The binder covered a stretch of β-strands on a DUF1579 domain-containing protein from Cystobacterineae, a surface of aromatic, aliphatic and polar side chains bordered by loops. All the structures and binding outcomes here were computed, not measured.

The target sequence: MHTLHTAALILSLLSANPAPAAPAPEAEPWAAWAPILGRWVAEAKTQPDGSSGWFSLEREVRGRVLVRKNHAEYPAANGRPASVHDDLMVIYPEGKKTRADYWDNEGHVIHYEVSFPEPSKVVFLSDPAPGAPRFRLTYSWTGATPAEVALTFEIAPPNAPDTFKPYITTKVRRDGSARN

The starting design, a 72-residue minibinder: GDAEIKWALFKLKNLAKSGRKEIFKNTAEDYLAEFKDPEDRAKILELYEKYGESENPDVSDLDEDEESLPQP

Co-folded model of the target and the binder:
């Protein structure tokens, strides 16, 4: 039942065929992201609303995408019950562009185009849609190994899709834990 | 117009529910400088007085069925 010629043919096809069927990532397609990879935390004692949370940003699918996982907890306050926010964002190349897709536990779906206006600043700008608000998320930091990242989340109203105003501004610090 | 005031009130209610007091107050003050119609201004001022002037305003009476804004 073992066919040596079949094994050799299969091995030959594997060695002859697997040239780059999909475009290989450029030599380091995520190099600009390296300073902010890892796990980042916002402790309740540093937040005006008492919220806490974390996000992670890691390579996935053998380096084909980056995935952000984001978790926030909001204490009960002022008649509002305690709540949890979870979201997932996948950052991926598409042709010459970098895209990101976002989903959360409240049912929001956001599609972003991603750009680096400067080496230490990355901007996620949502696609405009008639009658809908538009979102702009900015991460900024200093240096190659930052201890802190500033986040600004801005919203443009449905009638003025290029007029962004701050909605959430916060800072996160690198998680001091060695793993994950 | 009606779309502009509807958006402004929606944004202010979301800010009040989230407890972002400084941004809420600044946003409401900006809207009061922007909106000139007395009826629109009265709606904005009502929210400002109820949620911006108290240190710990009770937000339990805000509409929980209203669509929320996303987070970063």
């Amino acid at each position: 039942m073992h066919t040596l010629h079949t094994a050799a043919l299969i091995l030959s096809l594997l060695s002859a065929n697997p040239a780059p069927a999909a475009p290989a990532p450029e030599a380091e397609p995520w190099a600009a992201w390296a300073p902010i990879l890892g796990r980042w935390v916002a402790e309740a004692k540093t937040q005006p609303d008492g919220s806490s949370g974390w996000f992670s940003l890691e390579r996935e699918v053998r380096g084909r995408v980056l995935v952000r996982k984001n978790h926030a907890e909001y204490p009960a306050a002022n008649g509002r019950p305690a709540s949890v926010h979870d979201d997932l964002m996948v950052i991926y190349p598409e042709g010459k562009k970098t895209r990101a897709d976002y989903w959360d536990n409240e049912g929001h779906v956001i599609h972003y185009e991603v750009s680096f206006p400067e080496p230490s600043k990355v901007v996620f700008l949502s696609d405009p849609a008639p009658g809908a608000p538009r979102f702009r998320l900015t991460y900024s930091w200093t240096g190659a190994t930052p201890a802190e990242v500033a986040l600004t989340f801005e919203i443009a109203p449905p009638n003025a899709p290029d007029t962004f105003k701050p909605y959430i501004t916060t800072k996160v610090r690198r998680d001091g834990s060695a793993r994950n | 117009g009606d779309a502009e005031i509807k958006w402004a009130l929606f944004k202010l209610k979301n800010l009040a529910k989230s407890g972002r007091k400084e941004i809420f107050k600044n946003t409401a003050e900006d809207y009061l400088a922007e909106f000139k119609d007395p009826e629109d201004r009265a709606k904005i001022l009502e929210l400002y007085e109820k949620y911006g002037e108290s240190e710990n305003p009770d937000v339990s009476d805000l509409d929980e069925d209203e669509e929320s804004l996303p987070q970063p």

On the binder's first helix, W7 lay against target P133, I155, P157 and P158. Binder K11, N14 and L15, with I23 from the second helix, gathered around target Y167. Further along, binder V59 made a backbone hydrogen bond with target N78, and the binder's tail, S68 to P72, ran across the strands. This was the first working design, and each mutant was built on the working design of the moment and compared with it.

One would expect the first mutant, R20V with N56S and L69N, to bind far more weakly than the start. All were binder loop positions: R20 had rested on target I168, N56 had grazed target N78, and L69 had covered target I155 and Y167. The mutant could not be placed reliably, so there were no new contacts to read. A polar amide seemed a poor substitute for leucine on that hydrophobic patch, although the other replacements may have contributed.

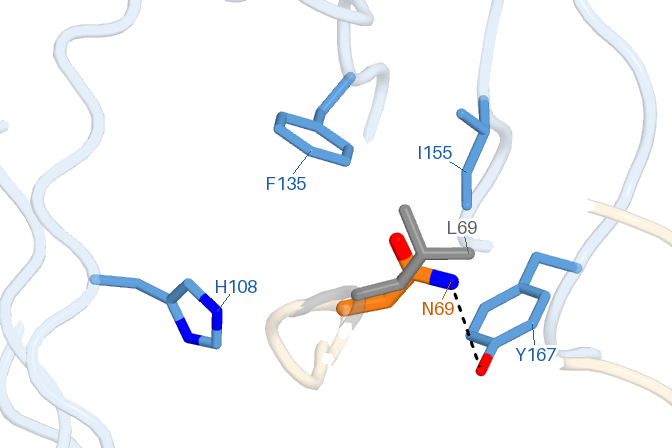
L69N is shown with target H108, F135, I155 and Y167, the old side chain in gray, the new one in orange and the target residues in blue. These views use one predicted model apiece and draw its polar contacts as dashes; a bond that most other predictions lack is treated as absent in the text.

Carrying S60G, L69Q and P70I, the binder formed a much weaker predicted interaction, again without a dependable pose. Binder S60 had touched target G79, while P70 had nestled against target H108, I110, F135 and F153. Making position 69 polar while removing its neighbour's rigid ring plausibly cost the tail both its hydrophobic fit and its shape.

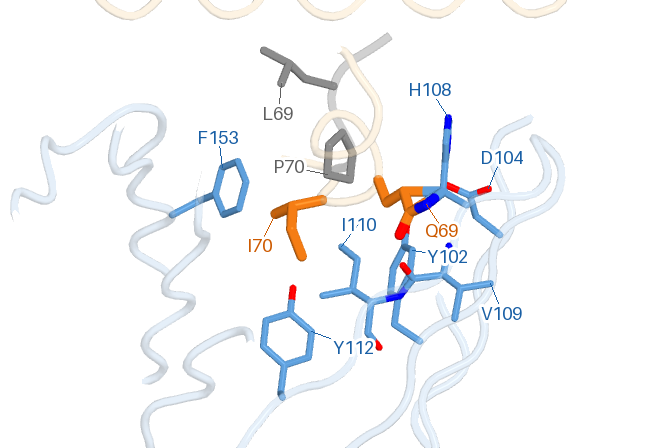
P70I and L69Q are shown with target Y102, D104, H108, I110 and F153 among the residues drawn.

With L15A alone, predicted binding deteriorated. The leucine on the first helix had leaned on target Y167, which the alanine scarcely reached. Elsewhere, binder R20 and S68 gained hydrogen bonds to target Y74 and H108, and binder V59 shifted its packing from target N78 to G79. In this setting, those changes apparently did not make up for the lost cover over the tyrosine.

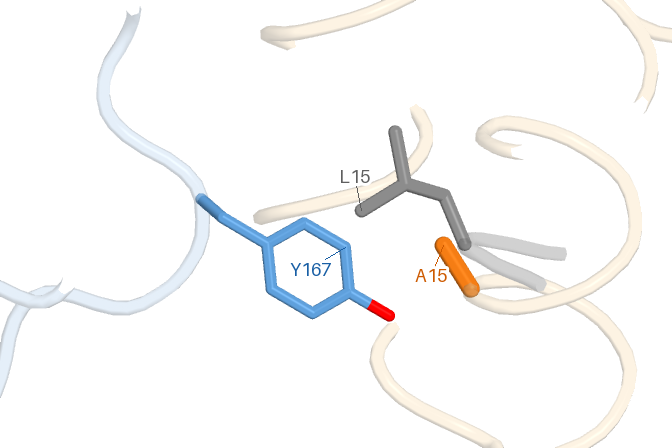
L15A is shown beside target Y167.

K17R left the design an about equally good binder in the prediction, and was not kept. The hydrogen bond from this first-helix position to target R80 came from the backbone, so it survived the replacement. The arginine added some contact with R80, to no evident benefit.

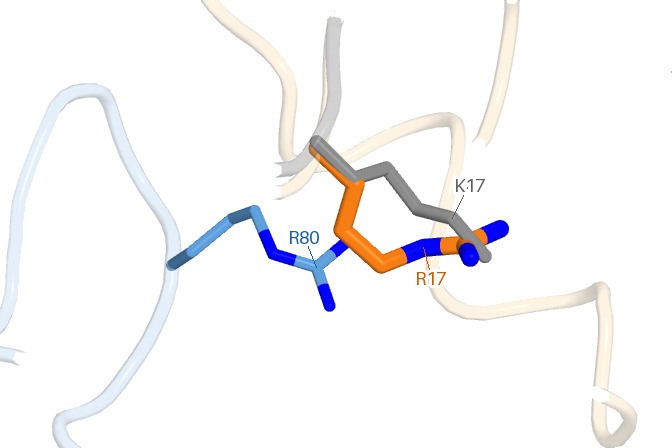
K17R is shown beside target R80.

L15A, P57T and P70N were evaluated together, and the computed verdict was strongly unfavorable. No reliable complex emerged. Binder P57 had only brushed target N78, so the likelier causes were the trimming of L15, already costly alone, and a polar asparagine where P70 had met a largely hydrophobic part of the target.

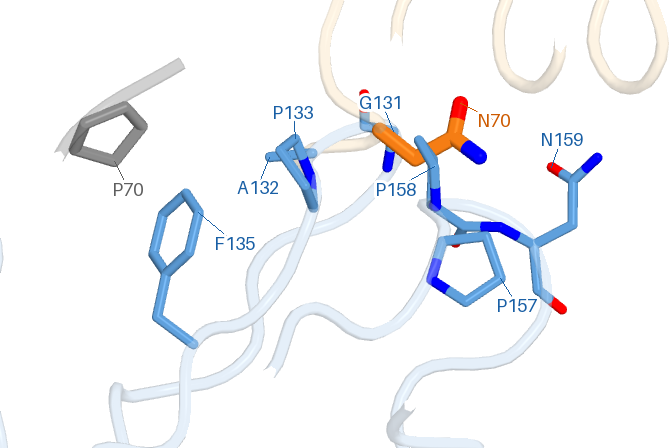
P70N is shown with the mutant laid onto the earlier design's pose, with target residues including P133, F135, P157 and P158.

One would expect the mutant with K11F, S18L and F24V to bind far more tightly, and it became the working design. On the first helix, K11 had touched only target Y167, whereas the phenylalanine spanned target I155, K165 and Y167. Binder S18 had hovered near target D49 and R80, but the leucine settled onto target Y167 and I168. Position 24, on the second helix, made no lasting contact before or after. Binder Y31 also came against target K165, and binder Q71 against target I168. The broader hydrophobic cover around Y167 was the natural explanation, though no single replacement could be given the credit.

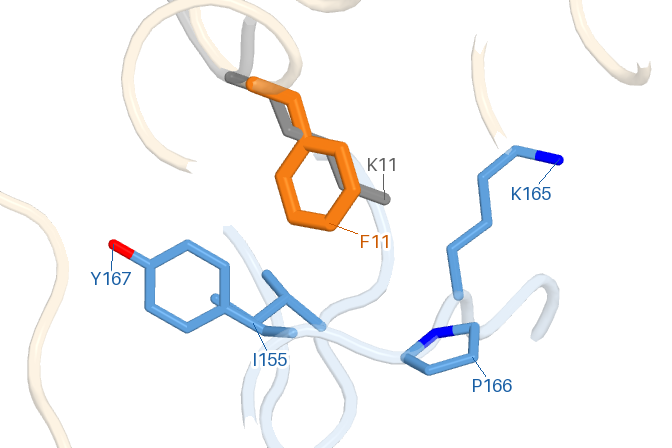
K11F is shown with target I155, K165, P166 and Y167.

Carrying L18M, P70S and Q71P, the binder made a far weaker modelled interaction than the new working design. The methionine kept the leucine's contacts, which pointed to the tail as the trouble. Serine at 70 retained target H108 but lost I110 and F135. Binder Q71 had hydrogen-bonded to target Y74 and, through its backbone, to Y102; proline, with neither a side-chain amide nor a backbone NH, did neither. The backbone bonds from binder S68 to target H108 and from binder P72 to target R68 went too.

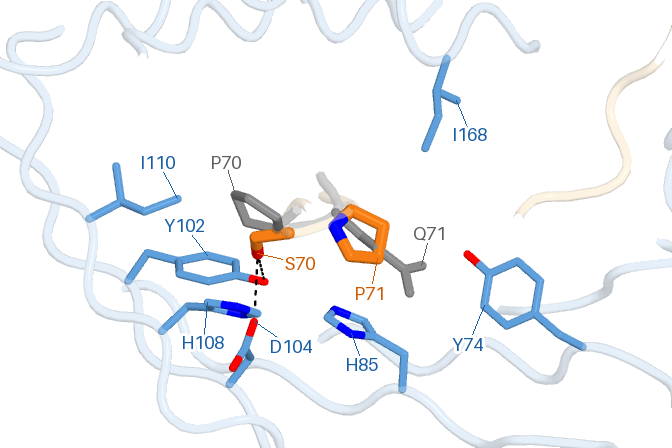
Q71P and P70S are shown with target residues including Y74, H85, Y102, H108 and I110.

With F11Y, K17R and P72V, predicted binding declined. The tyrosine preserved the phenylalanine's contacts and added hydrogen bonds to the backbone of target K165 and P166, while position 17 lost its bond to target R80. At the binder's tip, valine touched target L137 and F153 but gave up the proline's backbone bond to R68 and its contact with I168. Binder Q71 gained a bond to target E106, yet let go of Y102 and I168. A disturbed tail may have outweighed the new bonds.

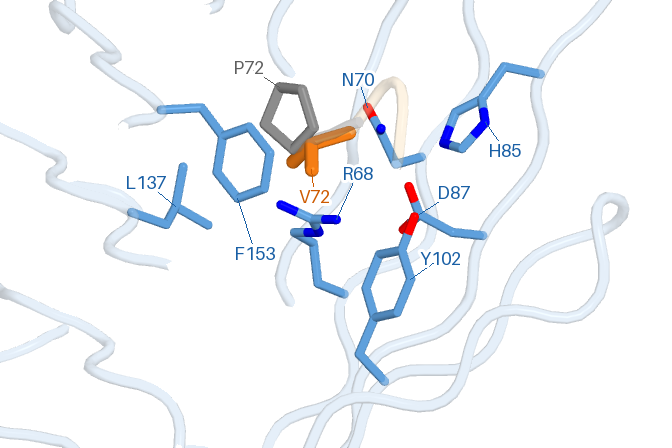
P72V is shown with target residues including R68, Y102, L137 and F153.

F11I, Y31L and L69N left a much weaker predicted binder, with no trustworthy placement. The aromatic rings of binder F11 and Y31 had both lain along target K165, and F11 and L69 had shared target I155 and Y167. Thinning that cluster from both helices and the tail at once probably undid it.

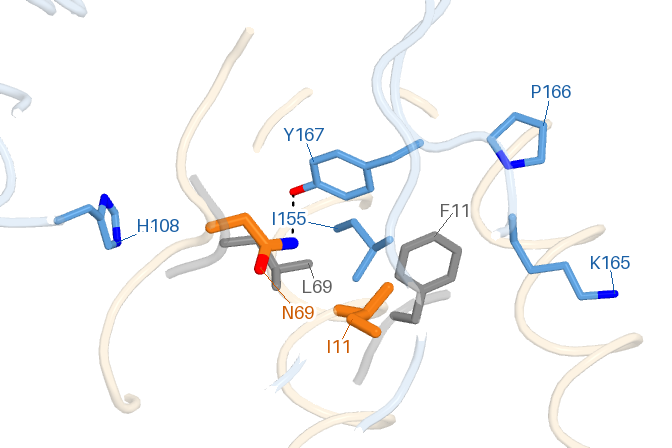
L69N and F11I are shown with target H108, I155, K165, P166 and Y167.

L15A was evaluated again, now alongside F11, L18 and V24, and the computed verdict was favorable, so it was kept. This time the alanine stayed in contact with target Y167, and binder I23 moved in against target P166 and Y167. With bulky neighbours at 11 and 18 covering the tyrosine, a small residue between them may have let the helices sit closer. The same replacement had been predicted to hurt the starting design, so its value depended on the rest of the binder.

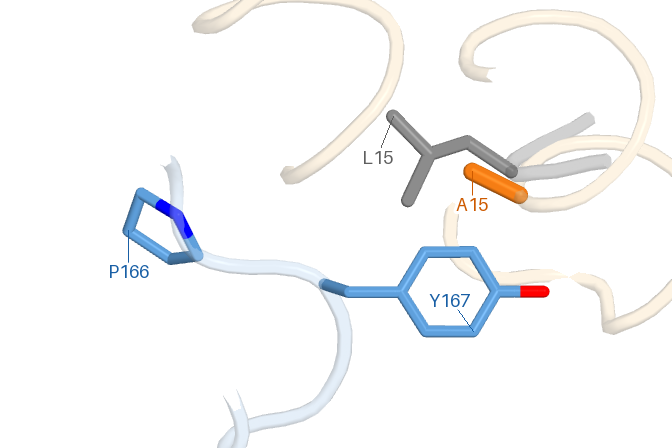
L15A is shown with target P166 and Y167.

One would expect the A15E mutant to bind far more weakly than this working design. The glutamate touched target Y167 and hydrogen-bonded to it, and binder R20 gained a bond to it as well. However, binder N14 and L18 came off that tyrosine, and binder F11 off target K165. A carboxylate is costly to bury, and it seemed to disrupt more packing than the hydrogen bonds could repay.

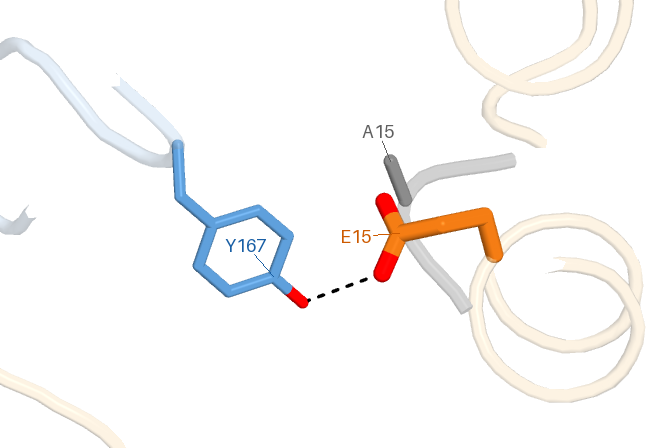
A15E is shown beside target Y167.

Carrying F10Y, K17R and D30E, the binder formed a predicted interaction that roughly matched the working design's, and the set was not adopted. Position 10 on the first helix had no persistent target contact with either ring. On the second helix, glutamate kept the aspartate's salt bridge to target K165, suggesting that charge mattered more than length. Position 17 lost its backbone bond to target R80 without apparent net cost.

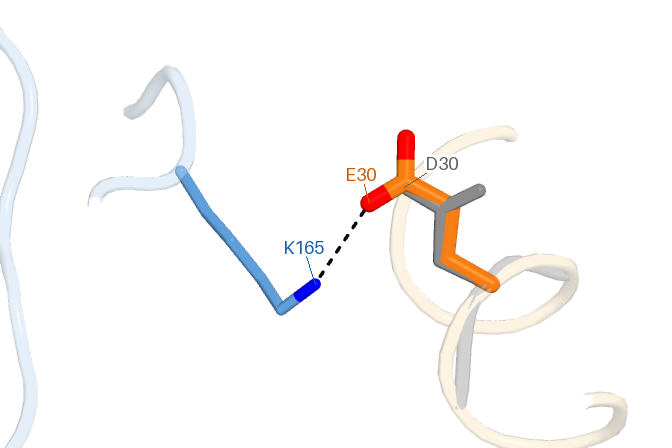
D30E is shown beside target K165.

With E66D, predicted binding held about steady, and the working design stayed as it was. Neither acid at this binder loop position engaged the target consistently, so shortening the side chain had little to disturb.

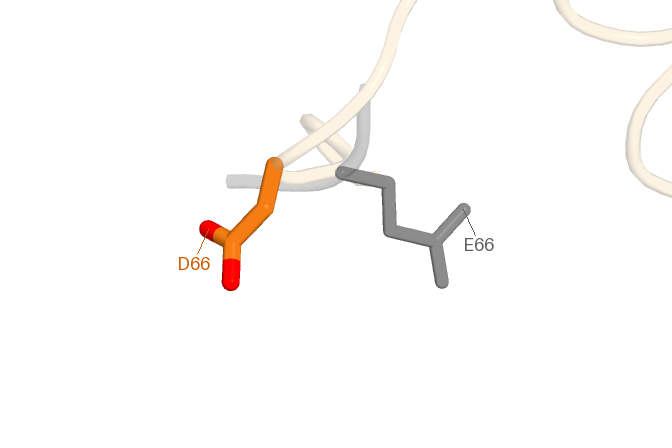
E66D is shown with no target residue near enough to be drawn.

A15P, R20Q and P57N left the design a far weaker binder in the prediction, and no pose could be trusted. Proline at 15 would be expected to distort the first helix just where it met target Y167. Binder R20 had formed a salt bridge with target D49 and rested on I168, and glutamine lacked the charge for that bridge. Binder P57 had only skimmed target N78, making it the least likely cause.

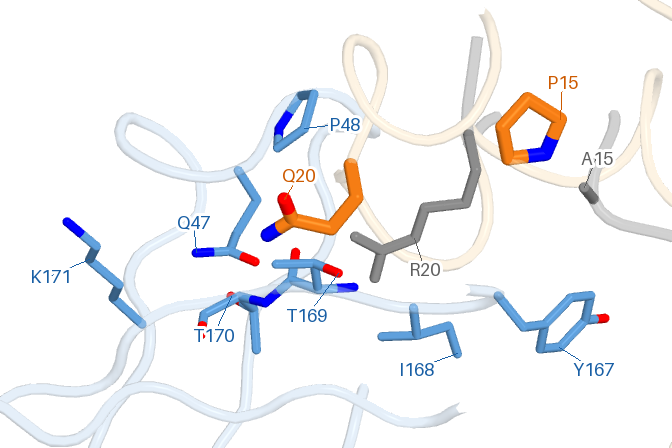
R20Q and A15P are shown with the mutant laid onto the earlier design's pose, with target residues including P48, Y167 and I168.

K13R, K17R and E64P were evaluated as a set, the computed verdict was favorable, and all were carried forward. Neither position 13 on the first helix nor 64 in the loop had a stable target contact before or after, and 17 traded its backbone bond to target R80 for a glancing touch. Contact with target G79 passed from binder S60 to V59. The contacts did not explain the gain, though the proline might have stiffened the loop leading to the tail.

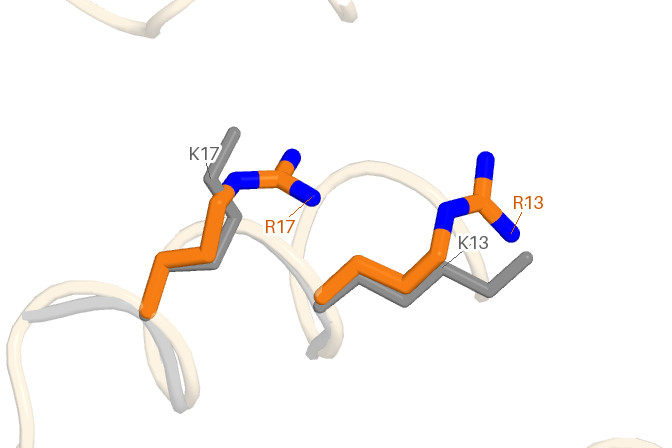
K17R and K13R are shown with no target residue near enough to be drawn.

One would expect the mutant with D30R, P70G and Q71R to bind far more weakly, and it was set aside. Reversing the charge at binder position 30 removed the salt bridge to target K165. Glycine hardly reached target H108, I110 and F135, where the proline had sat, and binder F11 lost target I155. Arginine at 71 lost target I168 but kept the bonds to Y74 and Y102 and added a salt bridge to E106, so the other replacements looked more suspect.

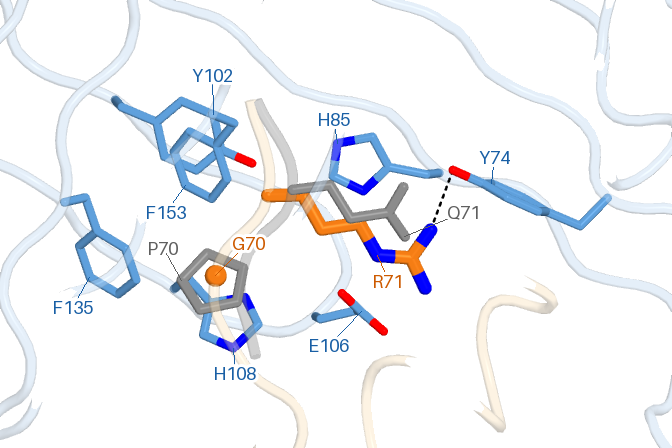
Q71R and P70G are shown with target residues including Y74, H85, Y102, E106, H108 and F135.

The best design overall therefore carried K11F, K13R, L15A, K17R, S18L, F24V and E64P. It was predicted to bind far better than the start, with a confidently modelled interface.

Its sequence: GDAEIKWALFFLRNAARLGRKEIVKNTAEDYLAEFKDPEDRAKILELYEKYGESENPDVSDLDPDEESLPQP

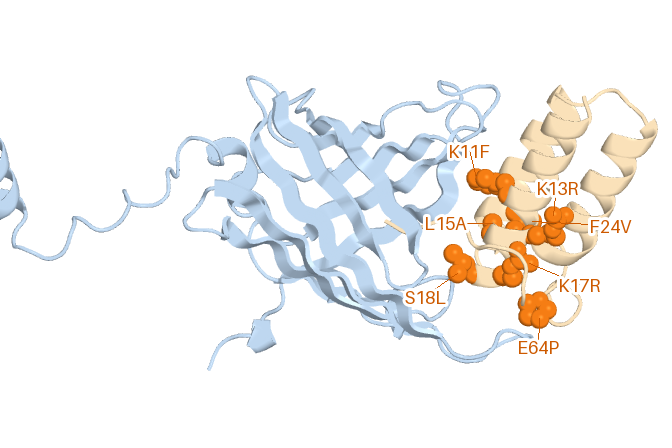
The whole final complex is shown with the target in pale blue, the binder in pale orange and the side chains that differ from the start as orange spheres.

What the predictions favored was a close hydrophobic fit around target Y167 and its neighbours I155 and I168. On the binder, that meant an aromatic ring at 11, leucines at 18 and 69, and isoleucine at 23, with alanine at 15 once the larger residues flanked it. Binder W7 lay against the target's nearby prolines, though it was never varied. At the rim, the favored design paired charges, with binder R20 facing target D49 and acids at binder 30 and 34 facing target K165.

The predictions also favored keeping the binder's tail intact: P70 against target H108, I110 and F135, Q71 hydrogen-bonded to target Y74 and Y102, and P72 reaching target R68 and F153. They argued against glutamate at binder 15 and, on the evidence of combined replacements only, against proline at 15 or 71, a polar residue at 69, a positive charge at 30, and the loss of either tail proline. Extra hydrogen bonds did not rescue predicted binding when the surrounding packing gave way.